The target is a plasmid stabilization protein, or possibly one domain of it.

Target sequence: MLKYFLHPAAEKELSRIPLKEQGRIIEKLQELCRFSHPLQHQKVIKLGGKEYEEFRLRVGDYRIKFIFRKPSFIFITHVQHRQVGY

Starting nanobody (VHH), numbered sequentially along the chain: QVKLEESGGGLVQAGGSLRLSCAASGSTVSSLLMGWFRQAPGKEREFVADIFPGSGITYYADSVKGRFTIYRDNYKNTVYLQMNSLKPEDTAVYYCNAIDVSRSKEYWGQGTQVTVSS

In silico complex, binder last:
């Protein structure tokens, strides 16, 4: 099973989100942690262009970015609302 | 730019202890995801230990749990790996690693050799 931890910046970002959405994000992170690897979750993708392994979990309009440290650590770096348009 | 300099490697007999140091410059160690990795000859580099920014929560590979301790000294801007009860299979080059999330950068030290003789 995976474990997750939040970077202080991500914890602050999460705390600014409406409580109902905070609950949904936490529930999805717990769901993700039932797997043995992040890519086993349908809403997780691997992000490119980084010098380290970074992933993104989608939860509604929110994107949760994290680093995977084998074998079981997820370090949450950002909790961000998706951008509208380009 | 973050620079990492390892020290403290050497030759030690099985059952002995050694402390590795990773001195950082260019950023504070408490703001970085700091860790140790090791690579034995002919093997892939493997994770040893992490210390997380801010809180300082630590995580260890199963092969070193209970024997190795990672900690940091924010005053000296240095991360340590205390290695106790060393085994010949701990023989490797040990690398300090840092991830600066705010800059999306990863840094590696040059490595320090640890050799454990039977």
């Amino acid at each position: 099973m995976l474990k997750y931890f939040l970077h202080p910046a991500a914890e602050k970002e999460l705390s600014r989100i409406p409580l109902k959405e905070q609950g949904r994000i936490i529930e999805k992170l717990q769901e993700l942690c039932r797997f043995s690897h992040p890519l086993q979750h349908q809403k997780v993708i691997k992000l490119g262009g980084k010098e380290y392994e970074e992933f993104r979990l989608r939860v509604g309009d929110y994107r949760i970015k994290f680093i995977f440290r084998k074998p079981s650590f997820i370090f949450i770096t950002h909790v961000q609302h998706r951008q509208v348009g380009y | 730019q973050v620079k990492l300099e390892e020290s403290g490697g050497g030759l030690v007999q099985a059952g002995g202890s050694l402390r590795l140091s990773c001195a950082a410059s260019g950023s504070t160690v408490s703001s970085l995801l700091m860790g140790w990795f090791r690579q034995a000859p002919g093997k892939e580099r493997e994770f040893v230990a992490d210390i997380f920014p801010g809180s300082g929560i630590t995580y260890y590979a199963d092969s070193v749990k209970g024997r190795f301790t990672i900690y940091r000294d924010n005053y000296k801007n240095t991360v340590y790996l205390q290695m106790n009860s060393l085994k010949p299979e701990d023989t490797a080059v040990y690398y300090c690693n840092a991830i600066d999330v705010s800059r999306s950068k990863e840094y590696w030290g040059q490595g320090t050799q640890v050799t454990v003789s039977s």

Nothing here was measured in a binding experiment: all structures and outcomes come from computational prediction.

The first candidate carries Leu33Phe in CDR1, where the leucine rests against the target's Phe75. The modelled interface is essentially unchanged, and the starting design remains the template, the best design so far. The phenylalanine keeps that contact and also reaches the target's Arg69, so the site seems to accept a larger hydrophobic group without rewarding it.

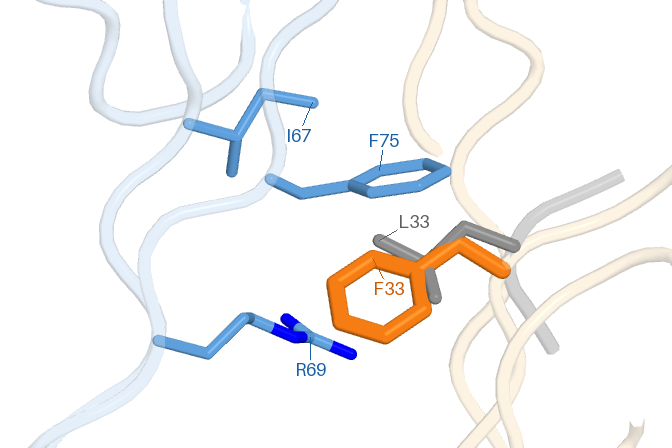
Leu33Phe beside target Ile67, Arg69 and Phe75, with the old side chain in gray, the new one in orange and the target's residues in blue. Only one of the repeated predictions is pictured each time, with dashes for its possible hydrogen bonds; the text goes by what most predictions agree on, which may be fewer bonds.

Pro53Val/Tyr59Met alters CDR2, where the proline lies against target His7 and Phe75, and the tyrosine meets target Phe73 and hydrogen-bonds to Ser72. Again the modelled interface holds level, and the template stays. Val53 finds no lasting contact, but Met59 lies on target Phe5 and Phe73, while the binder's Phe52 and Ser55 pick up target His7 and Pro8, respectively. Gains and losses may simply cancel.

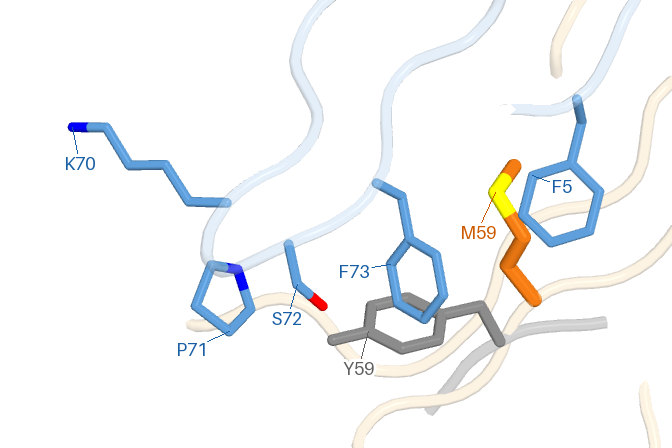
Tyr59Met with target Phe5, Lys70, Pro71, Ser72 and Phe73.

In Phe52Tyr/Pro53Ile/Ile99Tyr, the same proline is replaced along with Phe52, which covers target Phe5, Phe73 and Phe75, and CDR3's Ile99, which touches target Tyr52 and Ile67. The modelled interface deteriorates, and the candidate is dropped. No reliable binding mode emerges. All three side chains grow, so crowding is plausible, but no single mutation can be blamed.

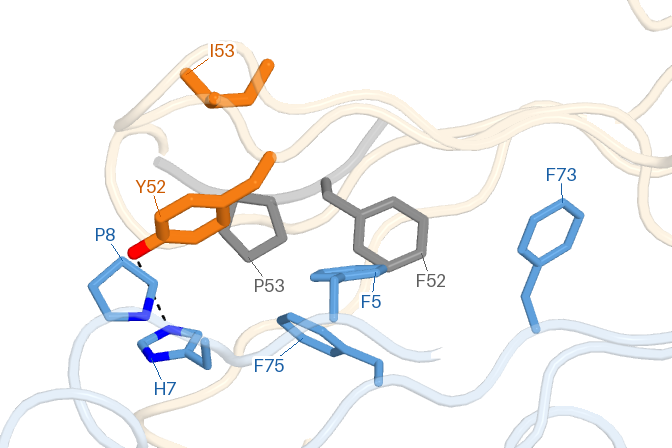
Phe52Tyr and Pro53Ile near target Phe5, His7, Pro8, Phe73 and Phe75.

Asp50Pro/Asn97Thr/Ser104Gly changes three polar residues. CDR2's Asp50 forms a salt bridge with target Arg69, and in CDR3, Asn97 hydrogen-bonds to that arginine and Ser104 to target Lys50. With these mutations the modelled interface improves, and the candidate becomes the template. Pro50 has no stable partner, Thr97 retains the hydrogen bond, and Gly104 bonds backbone to backbone with target Glu51. The binder's Glu106 now supplies the salt bridge to Arg69, against which its Phe47 and Ile99 also settle. This reorganization probably underlies the gain, although the mutations' shares cannot be separated.

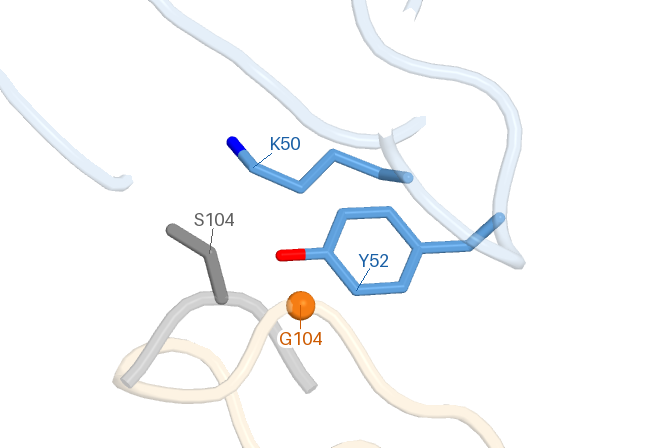
Ser104Gly next to target Lys50 and Tyr52.

Phe52Tyr/Tyr59His/Thr97Tyr follows. In the new template, Phe52 contacts target Phe5 and Phe75, Tyr59 contacts target Phe5, and Thr97 hydrogen-bonds to target Arg69. The modelled interface deteriorates sharply, so none of these mutations is kept. The binder can no longer be placed with confidence. A tyrosine may be too large for the threonine's role, though either CDR2 mutation could also contribute.

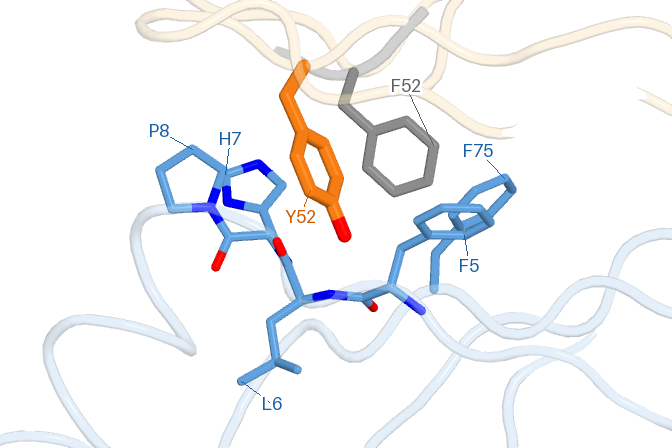
Phe52Tyr among target Phe5, Leu6, His7, Pro8 and Phe75.

Ile99Arg replaces a CDR3 side chain nestled against target Tyr52, Ile67 and Arg69. This alone causes a severe deterioration of the modelled interface, and the template is retained. The prediction yields no dependable arrangement to inspect, but the arginine would put a positive charge on a largely hydrophobic patch beside the target's own Arg69. Lost packing and repulsion are both likely causes.

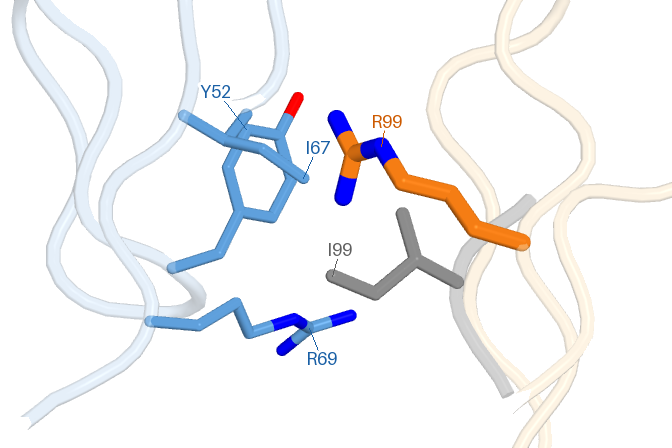
Ile99Arg facing target Tyr52, Ile67 and Arg69.

Ser31Arg/Pro53Trp/Gly104Ser spans all three CDRs. Ser31 has no regular partner, Pro53 touches target His7, and Gly104 makes the backbone bond with target Glu51. The modelled interface deteriorates and the mutations are discarded. With the binder's position now uncertain, contacts offer no explanation; the added bulk at 31 and 53 and the loss of glycine's flexibility are all possibilities.

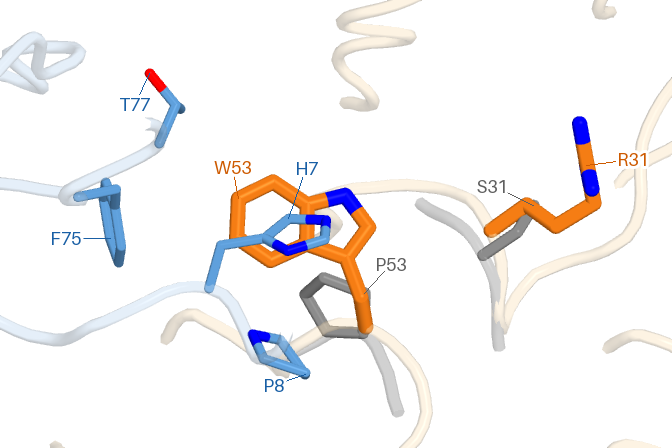
Pro53Trp and Ser31Arg with target His7, Pro8, Phe75 and Thr77.

Pro53Ser/Asp100Phe/Gly104Glu changes the same proline and glycine, together with CDR3's Asp100, which only grazes target Tyr52. A large deterioration of the modelled interface follows, leaving the template in place. Here too the complex is not confidently predicted. A glutamate at 104 might be repelled by target Glu51, but it is not tested alone.

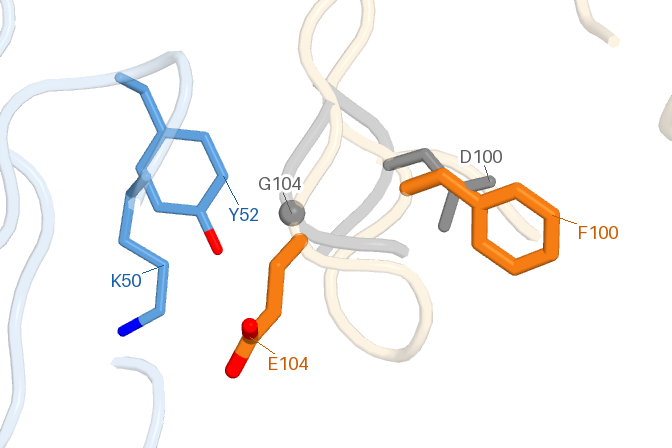
Gly104Glu and Asp100Phe near target Lys50 and Tyr52.

Phe52Ser removes the CDR2 ring that lies on target Phe5 and Phe75. The modelled interface improves, and this candidate takes over as the template. The serine makes no persistent contact, but the binder's Pro50 now meets target Phe5 and Phe73, and the backbone of its Tyr60 hydrogen-bonds to target Lys3. The ring may have been holding its neighbours away from the target's strands, so that a smaller residue lets them sit closer.

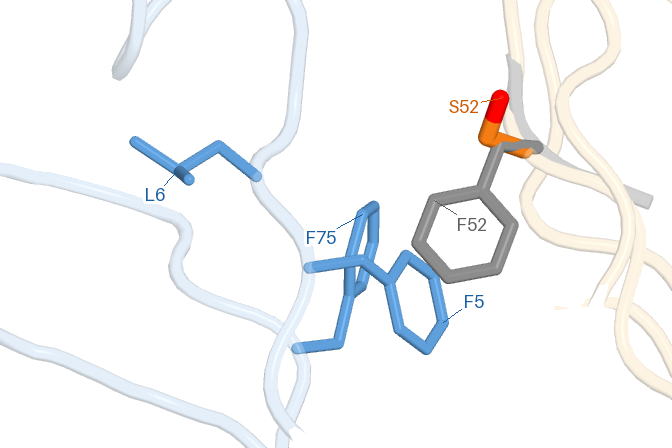
Phe52Ser with target Phe5, Leu6 and Phe75.

Ile57Ser/Ser102Asp alters one residue in CDR2 and one in CDR3, neither in sustained contact with the target. The result is an improvement in the modelled interface, and both mutations enter the template. The new residues also lack lasting partners, so contacts do not explain the gain. An indirect effect on loop shape or overall charge is conceivable.

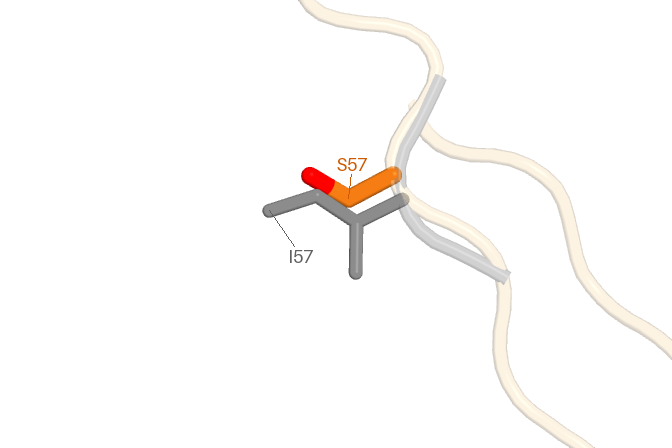
Ile57Ser, with no target residue near enough to be drawn.

Pro50Asp restores the original aspartate where the proline now rests on target Phe5 and Phe73. The modelled interface deteriorates markedly, and the proline stays. Asp50 recovers its salt bridge with target Arg69, but the binder's Leu33, Glu46 and Phe47 lose their contacts with target Phe5, Pro71 and Arg69, respectively, and its Lys65 comes near the like-charged target Lys3. In this template, nonpolar packing at 50 appears to be worth more than an ion pair that unsettles the surrounding contacts.

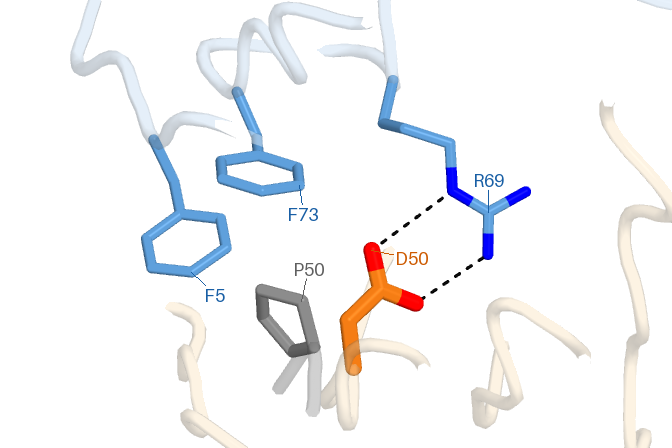
Pro50Asp with target Phe5, Arg69 and Phe73.

Tyr59Val shortens another CDR2 side chain lying on target Phe5 and Phe73. Here the modelled interface deteriorates, so the tyrosine is kept. Valine touches the same residues, and the binder's Ala61 also reaches target Phe73. A short, branched group presumably covers these rings less fully than tyrosine, or than the long methionine tolerated in an earlier pair of mutations.

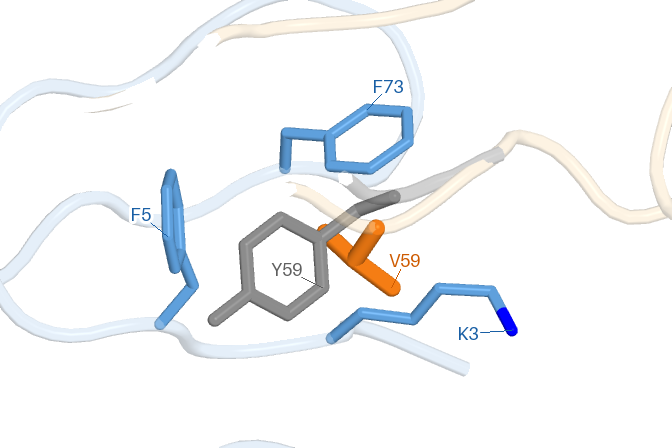
Tyr59Val beside target Lys3, Phe5 and Phe73.

Gly104Ser/Glu106Gln concerns the end of CDR3. Gly104 bonds to the backbone of target Glu51, while Glu106 makes a backbone hydrogen bond to Glu51, lies against it and target Tyr52, and forms the salt bridge with target Arg69. The pair makes the modelled interface deteriorate and is not adopted. Ser104 leans on target Lys50 and gives up the backbone bond. Gln106 still hydrogen-bonds to Glu51 and Arg69 but, being neutral, cannot form an ion pair. Either loss could be responsible.

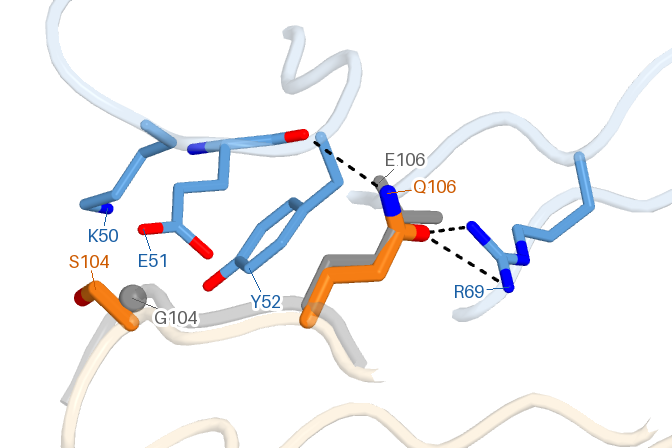
Glu106Gln and Gly104Ser with target Lys50, Glu51, Tyr52 and Arg69.

Gly54Phe adds a ring at a CDR2 position that just brushes target Pro8. There is no appreciable change in the modelled interface, and the template stands. Phe54 settles against target His7, which suggests that this edge of the site has room for bulk but little to offer in return.

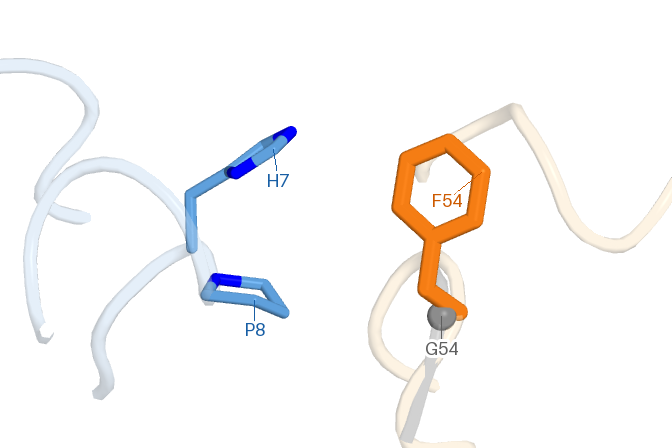
Gly54Phe near target His7 and Pro8.

Pro50Asp/Thr97Asn/Lys105Arg reverses two earlier mutations and changes the CDR3 lysine that forms a salt bridge with target Glu51. In the template, Pro50 contacts target Phe5 and Phe73, and Thr97 hydrogen-bonds to target Arg69. The modelled interface deteriorates substantially, and the candidate is set aside. Asn97 and Arg105 preserve their predecessors' interactions, and Asp50 pairs with Arg69. However, the binder's Glu46 leaves target Pro71, and its Phe47 loses both Arg69 and a backbone bond with target Lys70. The resemblance to Pro50Asp alone points to the aspartate as the likely main cause.

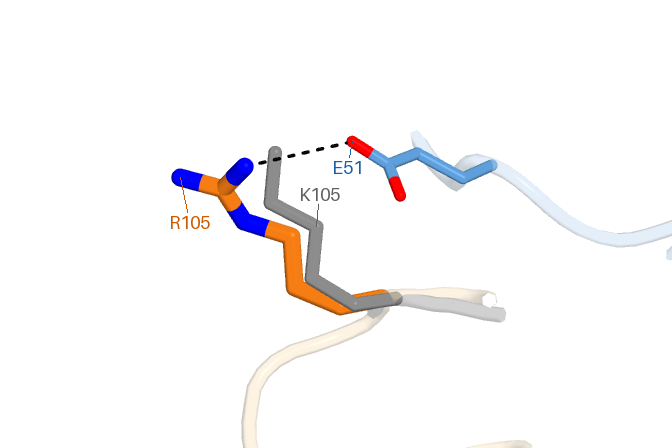
Lys105Arg opposite target Glu51.

Pro53Leu/Tyr59Asn/Glu106Asp replaces the proline on target His7 and Phe75, the tyrosine on target Phe5 and Phe73, and the glutamate engaging target Glu51, Tyr52 and Arg69. The deterioration in the modelled interface is large, and the template is unchanged. Asp106 keeps the glutamate's interactions, Leu53 trades Phe75 for target Pro8, and Asn59 only skims target Lys3 and Phe73. The binder's Leu33 also loses target Phe5. New contacts from binder Pro50 to target Phe75 and binder Val101 to target Tyr52 do not compensate. Uncovering Phe5 is a plausible cause, though no mutation is isolated.

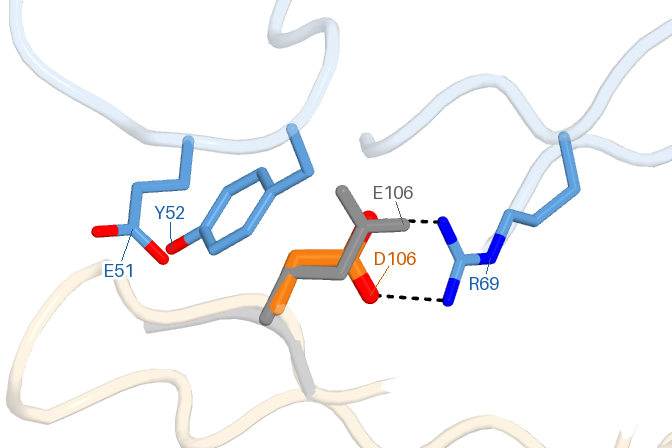
Glu106Asp with target Glu51, Tyr52 and Arg69.

Asp100Gly/Gly104Phe changes CDR3 where the aspartate lightly touches target Tyr52 and the glycine bonds to the backbone of target Glu51. The modelled interface deteriorates steeply, and neither mutation is carried forward. No trustworthy placement is found. A ring at 104 might obstruct the close approach of the backbones, or a glycine at 100 might loosen the loop.

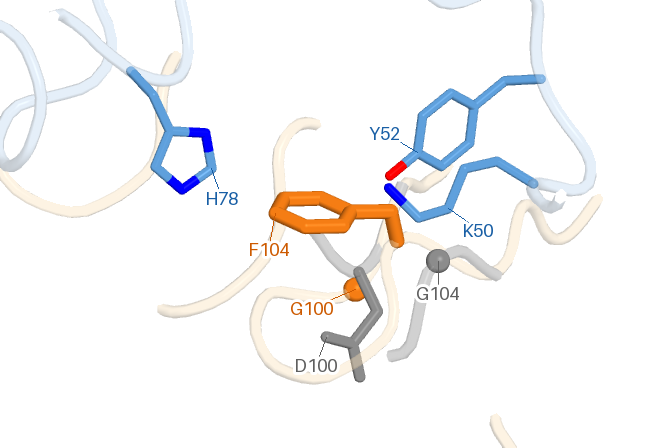
Gly104Phe and Asp100Gly, laid onto the template's pose, with target Lys50, Tyr52 and His78.

The best design overall is therefore Asp50Pro/Phe52Ser/Ile57Ser/Asn97Thr/Ser102Asp/Ser104Gly, whose modelled interface is confidently predicted and greatly improved over the start.

Final sequence: QVKLEESGGGLVQAGGSLRLSCAASGSTVSSLLMGWFRQAPGKEREFVAPISPGSGSTYYADSVKGRFTIYRDNYKNTVYLQMNSLKPEDTAVYYCTAIDVDRGKEYWGQGTQVTVSS

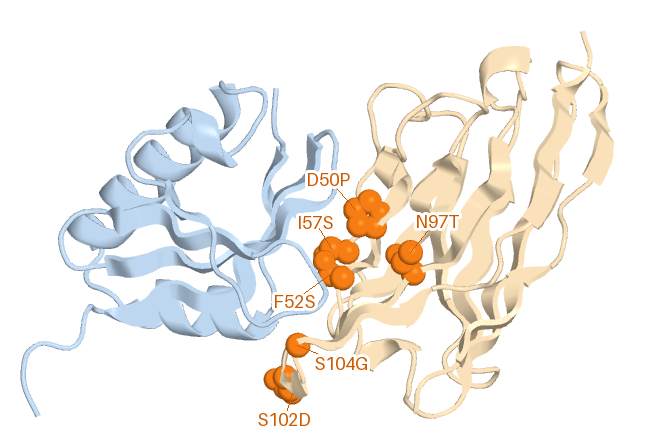
The whole final complex, with the target in pale blue, the binder in pale orange and side chains that differ from the start as orange spheres.

Against this target, the predictions favor close nonpolar coverage of the aromatic patch formed by Phe5, Phe73 and Phe75. The binder provides it through Leu33, Phe47, Pro50, Pro53 and a large side chain at 59, with a small residue at 52 apparently making room. Target Arg69 is best served by a hydrogen bond from binder Thr97, an acidic side chain at 106, and packing from Phe37, Phe47 and Ile99, the last of which also covers target Tyr52 and Ile67.

Around this core, the predictions favor a backbone bond from binder Gly104 and a salt bridge from Lys105 to target Glu51. The framework contributes too, pairing Glu44 with target Lys70 and Asp62 with target Lys3. The clearest things to avoid in the binder are aspartate at 50, arginine at 99 and a short side chain at 59. Every candidate that replaces Gly104 also fares worse, though always alongside other mutations, while extra aromatic bulk at 33 or 54 brings no predicted benefit.